Fitting a nanobody to a Gordonia DUF4333 protein

The site on this DUF4333 domain-containing protein from Gordonia mixes hydrophobic side chains with the amides of glutamine and asparagine. A binder must cover the oily parts without leaving polar groups stripped of water and unpaired. All structures and binding outcomes here are computed, with none measured experimentally.

The target sequence is: MRARIAGGIAAAAVVFAGLTGCSVEASVGGKSVSKSELETKAKAALQPQVNVTFDEFRCQGGLELKTGKTQQCAIQFNNQWQIVNVTATDDDGKFNVKTVPGIVPQPEWAK

The starting nanobody is: DVQLQASGGGSVQAGGSLRLSCVASQNIFDFFLMGWYRQVPGSQRERVALILDMGTDYAGSVEGRFTISRDNAKNSIYLQMNNLKPEDSAVYYCRAFDGGSYWGQGTQVTVSS

Predicted starting complex, target first:
């Protein structure tokens, strides 16, 4: 899983979209979203669709807003962890979330 | 294209049991969750039971009476419904979720007093 973290955000809103097609208008230098913004927006997009409340939603890094770019994230529920992959589906901040089957130990980057 | 086939509904008297089955057209291990929902005419569809790798989740009104399970080899989930009550009468729907939602056709459960 390869991801890039944009540094030095100059100012602007970042465009996000969830699996449900939700969008938040945004623009930053390097055309990417930070780790913390991705965690917040991806969690907010996914939770309503699955009718469970996740304890944690952590990402290894941010996400380049370019179709096909992918970031590894993980969810915690019931004291267990599962990997999810977040993939940009356009250049405007829409993305999907795809789970990876199986329970994993807490990722090092999620501590 | 995911297809879900629900079956096992029917009529029973209060206190009775039914077992619902839902067969998926693809490997169910790949879904983040599967589950059962129910709906009475004029109401919103409500969650009954969910199963995911990280555990199960039940609506409070059915906890202790209903048990969800899955069999990956048969690409199926089940809902064992015990001690049925008239308020459990509804059309029951199977759902799978992998980033999009897929719904089965409903199966009617009718519980008479």
């Amino acid at each position: 899983m390869r991801a890039r973290i944009a540094g030095g955000i100059a100012a602007a809103a970042v465009v996000f979209a969830g699996l449900t097609g939700c969008s938040v208008e945004a623009s930053v230098g390097g055309k990417s979203v930070s780790k913390s913004e991705l965690e917040t927006k991806a969690k907010a997009a996914l939770q309503p669709q699955v009718n469970v409340t996740f304890d944690e939603f952590r990402c290894q890094g941010g996400l380049e807003l370019k179709t096909g770019k992918t970031q590894q994230c993980a969810i915690q529920f019931n004291n267990q962890w599962q990997i999810v992959n977040v993939t940009a589906t356009d250049d405007d901040g829409k993305f999907n979330v795809k789970t990876v089957p199986g329970i994993v130990p807490q990722p090092e980057w999620a501590k | 294209d995911v297809q879900l086939q629900a079956s096992g509904g029917g009529s029973v008297q209060a206190g009775g049991s039914l077992r619902l089955s839902c067969v998926a057209s693809q490997n169910i291990f790949d879904f983040f969750l599967m589950g059962w929902y129910r709906q009475v005419p004029g109401s919103q569809r409500e969650r009954v039971a969910l199963i995911l790798d990280m555990g199960t989740d039940y609506a409070g009104s059915v906890e202790g009476r209903f048990t969800i399970s899955r069999d990956n080899a048969k690409n199926s989930i089940y809902l064992q419904m015990n001690n049925l009550k008239p308020e459990d009468s509804a059309v029951y729907y199977c759902r799978a979720f992998d980033g999009g939602s897929y719904w089965g056709q409903g199966t009617q459960v009718t519980v008479s007093s």

Numbering runs sequentially along each chain, not by an antibody scheme. Every substitution is made in the nanobody, on the current lead, which is initially the starting design.

The first mutant changes Leu33 to Asn in CDR1, the first binding loop, and Phe97 to Leu in CDR3. Both original residues touch target Val50, and Phe97 also meets Leu46 and Gln49. The pair is computed to be unfavorable. No reliable bound structure emerges, but lost hydrophobic coverage is a plausible cause.

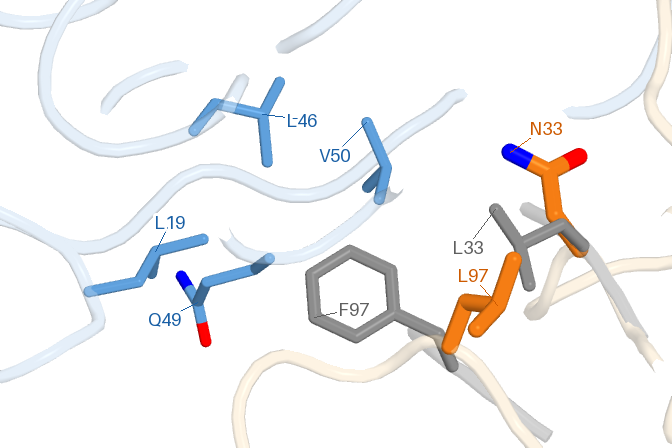
Leu33 to Asn and Phe97 to Leu are overlaid on the earlier pose, with old side chains gray, new ones orange, and target Leu19, Leu46, Gln49 and Val50 blue. Each close-up shows one of several predicted models, with close polar atoms joined by dashes; the description keeps to bonds found in a majority of the models.

Leu50 to Asp in CDR2 comes with Arg95 to Val in CDR3. The leucine grazes target Val50, Asn51 and Val52, while the arginine hydrogen-bonds to the backbone of target Gln49. Predicted binding is much weaker, with no dependable placement. Burying a charge or losing that bond could be responsible.

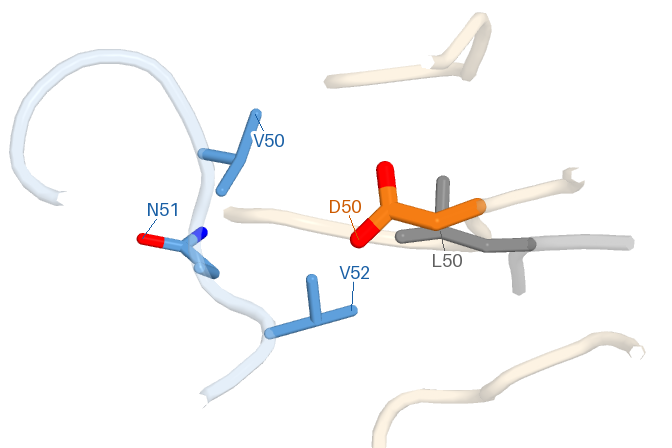
Leu50 to Asp appears beside target Val50, Asn51 and Val52.

Leu52 to Asp replaces a CDR2 contact with target Phe77, while Arg95 to Ser replaces the same hydrogen-bonding arginine. This is computed to be strongly unfavorable. The new contacts are uncertain, though a carboxylate is generally a poor partner for an aromatic face.

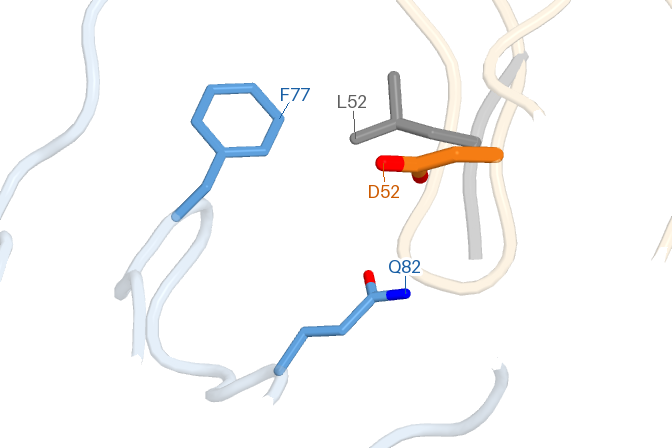
Leu52 to Asp is overlaid near target Phe77 and Gln82.

Leu52 to His changes the contact with target Phe77 alone. The mutant is predicted to bind far more weakly and has no settled pose. Histidine, although aromatic, is probably too polar here.

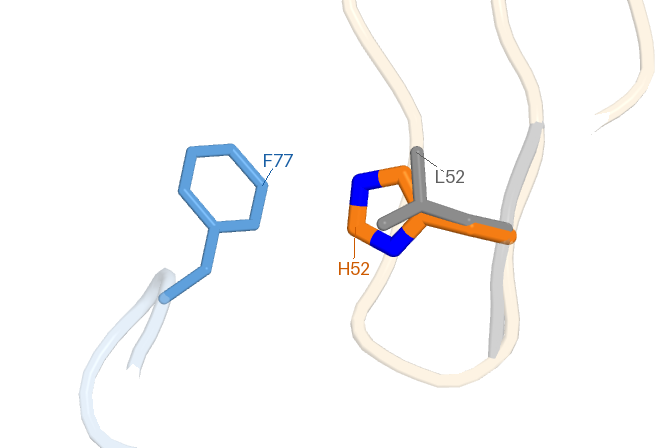
Leu52 to His is overlaid beside target Phe77.

Next come Phe32 to Val and Gly55 to Val. In CDR1, Phe32 nestles among target Val50, Phe54, Ile75, Gln82 and Thr99; in CDR2, Gly55 brushes target Asn78. Computed binding falls sharply, leaving the geometry unclear. Valine may fill too little of the ring's space, although either substitution could contribute.

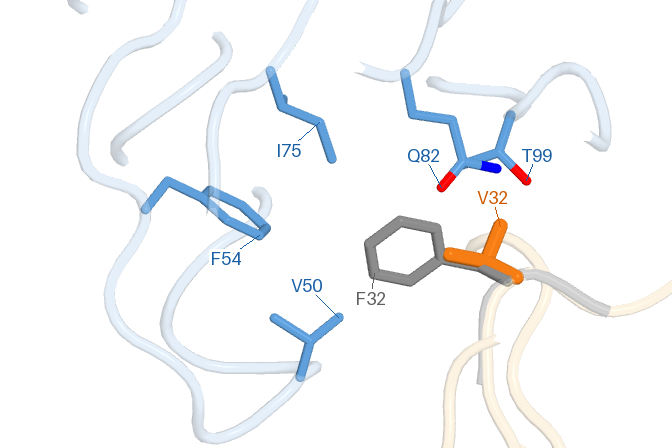
Phe32 to Val is overlaid among target Val50, Phe54, Ile75, Gln82 and Thr99.

Phe29 to Gln replaces a CDR1 ring resting on target Pro101, and Gly55 to Pro alters the residue near target Asn78. Predicted binding is essentially unchanged, so neither is kept. Gln29 only skims the target, but Pro55 meets target Phe77, binder Asp53 meets target Thr99, and binder Asp57 hydrogen-bonds to target Asn51. Gains may offset the loss.

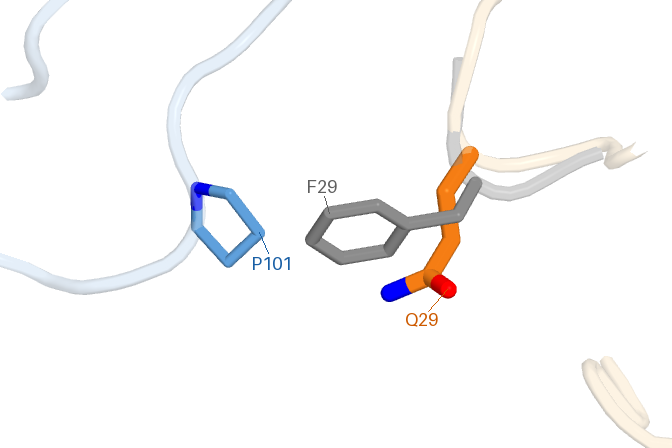
Phe29 to Gln appears by target Pro101, with the old binder laid onto the new pose.

Asp30 to Tyr is paired with Met54 to Gln. Asp30, in CDR1, has no consistent partner. Met54, in CDR2, lies against target Ile75, Phe77, Gln80, Gln82 and Ile103, and its backbone hydrogen-bonds to Asn78. The pair is computed to be highly unfavorable, without a trustworthy pose. An amide may be costly in that partly oily pocket, but its effect is not isolated.

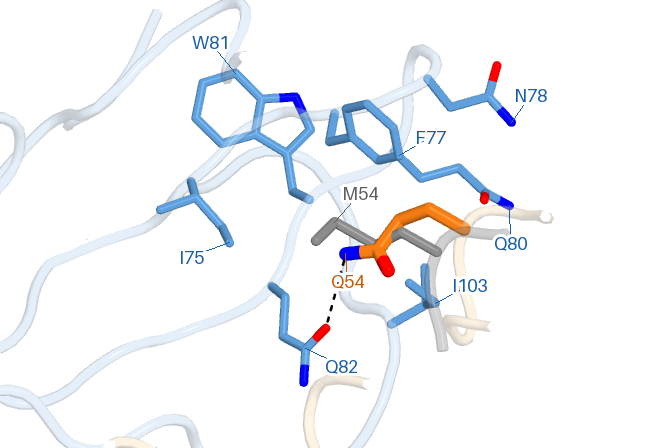
Met54 to Gln is shown among target Ile75, Phe77, Gln80, Gln82 and Ile103.

Arg95 to Thr, on its own, replaces the side chain bonded to the backbone of target Gln49. The mutant is predicted to bind more weakly. Its contacts are unresolved, but threonine is probably too short to keep the bond.

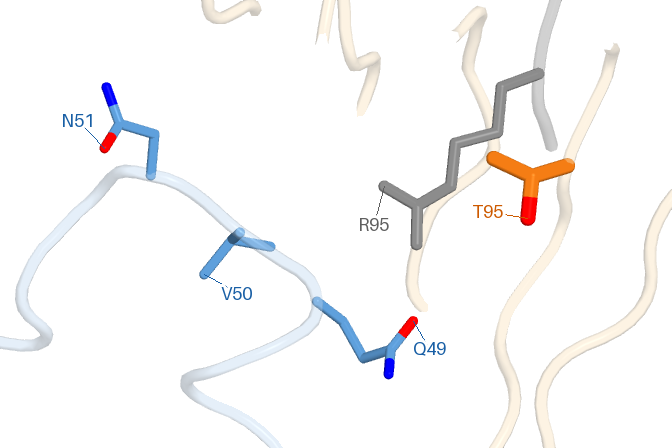
Arg95 to Thr appears near target Gln49, Val50 and Asn51.

Phe32 to Tyr adds a hydroxyl to the ring beside target Ile75, while Asp53 to Thr replaces a CDR2 residue hydrogen-bonded to the backbone of target Gly102. Predicted binding is far weaker, and no clear arrangement results. A buried hydroxyl, a lost bond or both could explain it.

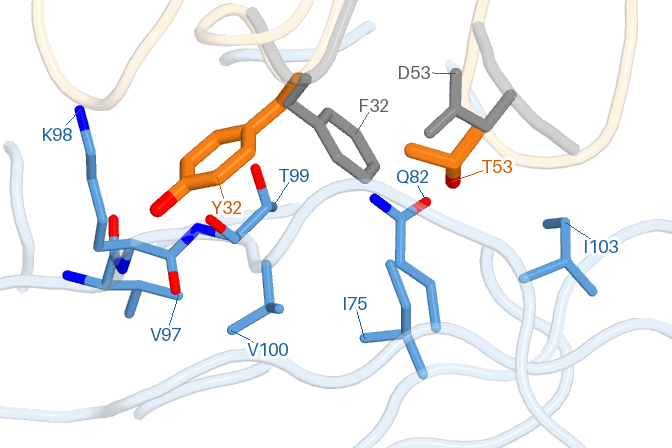
Phe32 to Tyr and Asp53 to Thr are overlaid near target Ile75, Gln82, Thr99 and Ile103.

Leu52 to Arg puts a positive charge where leucine meets target Phe77. It is computed to be very unfavorable, with no credible pose. Together with aspartate and histidine, this suggests that the position needs a nonpolar side chain.

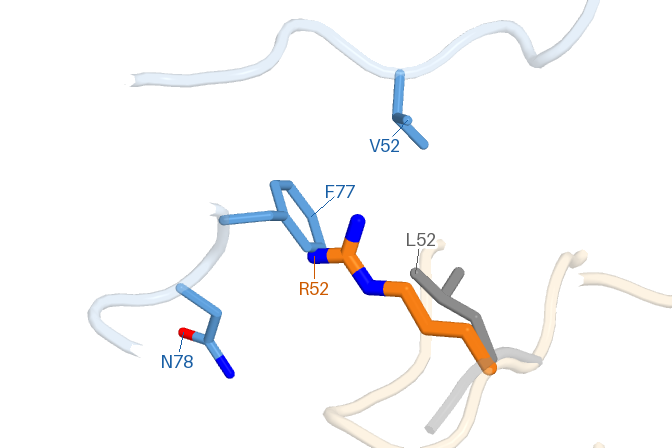
Leu52 to Arg is overlaid near target Val52, Phe77 and Asn78.

Phe32 to Glu and Leu50 to Asn alter two neighbors of target Val50, one close and one glancing. Much weaker binding is predicted. The placement is uncertain, but drawing glutamate out of water into hydrophobic surroundings would probably be expensive.

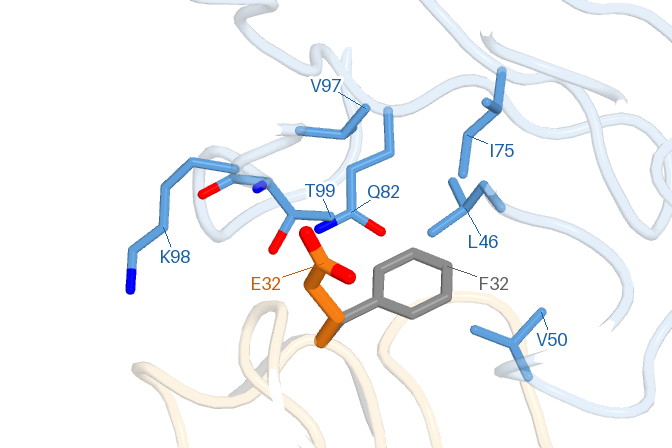
Phe32 to Glu is overlaid among target Leu46, Val50, Ile75 and Thr99.

Phe32 to Ile, alone, puts a branched hydrocarbon in place of the ring between target Val50, Phe54 and Ile75. This mutant is predicted to bind far more weakly and cannot be placed reliably. Hydrophobicity alone seems insufficient, so the ring's size and flatness probably matter.

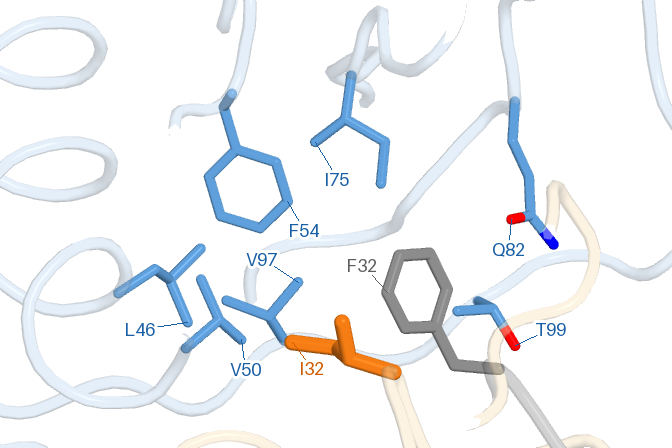
Phe32 to Ile is shown among target Leu46, Val50, Phe54 and Ile75.

Phe29 to Tyr and Leu52 to Phe change the residues against target Pro101 and Phe77, respectively. The pair is computed to be favorable and becomes the current lead. Tyr29 keeps its proline contact, while Phe52 reaches target Val52 as well as Phe77. The larger nonpolar surface may explain the gain, although the credit cannot be divided between the substitutions.

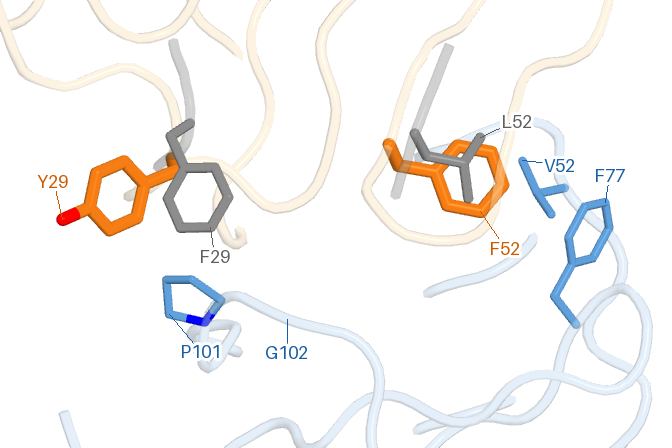
Phe29 to Tyr and Leu52 to Phe appear with target Val52, Phe77, Pro101 and Gly102.

Met54 to Leu changes a residue that now touches target Ile75, Phe77, Gln80, Trp81, Gln82 and Ile103. The mutant is predicted to bind much more tightly and takes over as the current lead. Leucine keeps those neighbors and makes the backbone hydrogen bond to target Asn78 seen in the starting design. The nanobody also shifts: its Asp57 gains contacts with target Asn51 and Val52, including a bond to the Asn51 backbone, while its Phe32, Leu33 and Phe97 leave target Ile75, Val50 and Leu46, respectively. Leucine stays nonpolar, unlike glutamine, and may give up less flexibility on binding than methionine, though the shift complicates any single explanation.

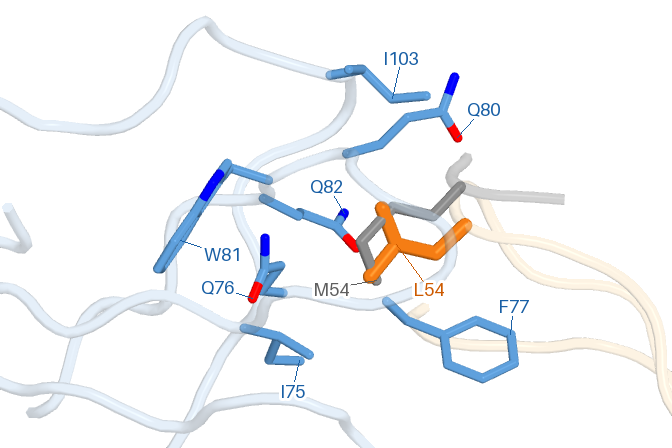
Met54 to Leu is shown among target Ile75, Phe77, Gln80, Trp81, Gln82 and Ile103.

Leu50 to Phe is combined with Asp98 to Ile. In the current lead, Leu50 rests on target Val50, and Asp98 in CDR3 forms a salt bridge with target Lys98. The combination is computed to be strongly unfavorable and is dropped. Without a dependable structure, crowding by the ring and loss of the charge pair both remain possible causes.

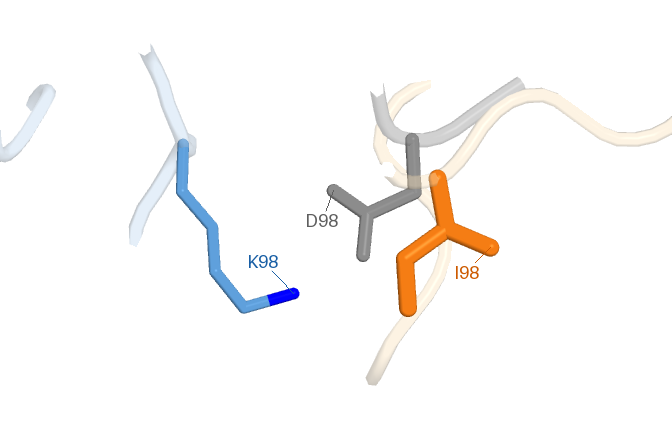
Asp98 to Ile is overlaid beside target Lys98.

Leu33 to Val shortens a side chain that now lies against target Gln49. Predicted binding tightens, and the substitution is kept. Val33 touches both Gln49 and Val50 on the target. Binder Asp57 trades its bond to the backbone of target Asn51 for one to the side chain, and leaves target Val52. A compact hydrophobic residue may fit the shifted interface better.

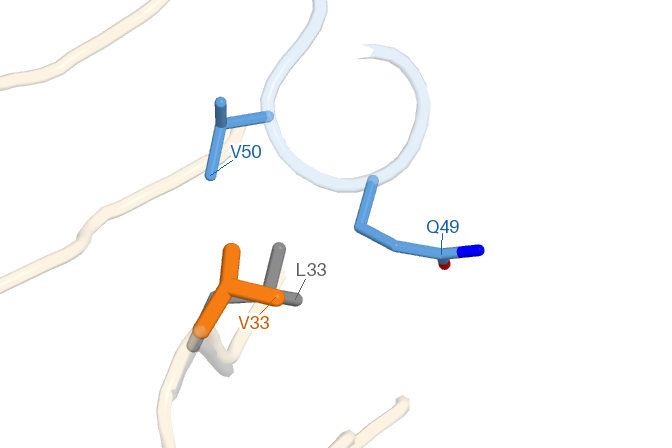
Leu33 to Val appears beside target Gln49 and Val50.

The best design overall carries Phe29 to Tyr, Leu33 to Val, Leu52 to Phe and Met54 to Leu. It is predicted to bind much more tightly than the start, with a confidently modelled interface.

Its sequence is: DVQLQASGGGSVQAGGSLRLSCVASQNIYDFFVMGWYRQVPGSQRERVALIFDLGTDYAGSVEGRFTISRDNAKNSIYLQMNNLKPEDSAVYYCRAFDGGSYWGQGTQVTVSS

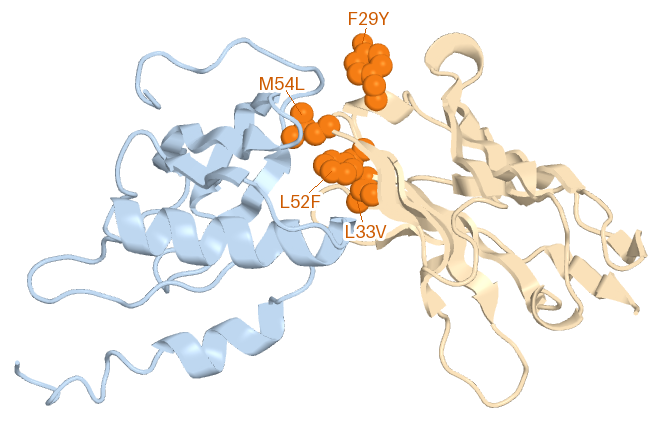
The whole complex shows the target in pale blue and the binder in pale orange, with substituted side chains as orange spheres.

For this target, the predictions favor closely fitted hydrophobic side chains in CDR1 and CDR2. Binder Phe32 and a compact Val33 cover target Gln49 and Val50, while binder Phe52 and Leu54 meet target Phe77, with the leucine also reaching Ile75. An aromatic ring at binder position 29 suits target Pro101, though it appears less essential.

Around this core, the predictions favor keeping polar partners: binder Arg95 for target Gln49 and, on less direct evidence, binder Asp53 for target Gln82 and Gly102 and binder Asp57 for target Asn51. They argue against polar or charged residues at binder position 52, any tested replacement of Phe32, and shortening Arg95. From paired substitutions only, they also discourage polar residues at binder positions 33, 50 and 54, and enlarging Leu50 while removing the charge of Asp98.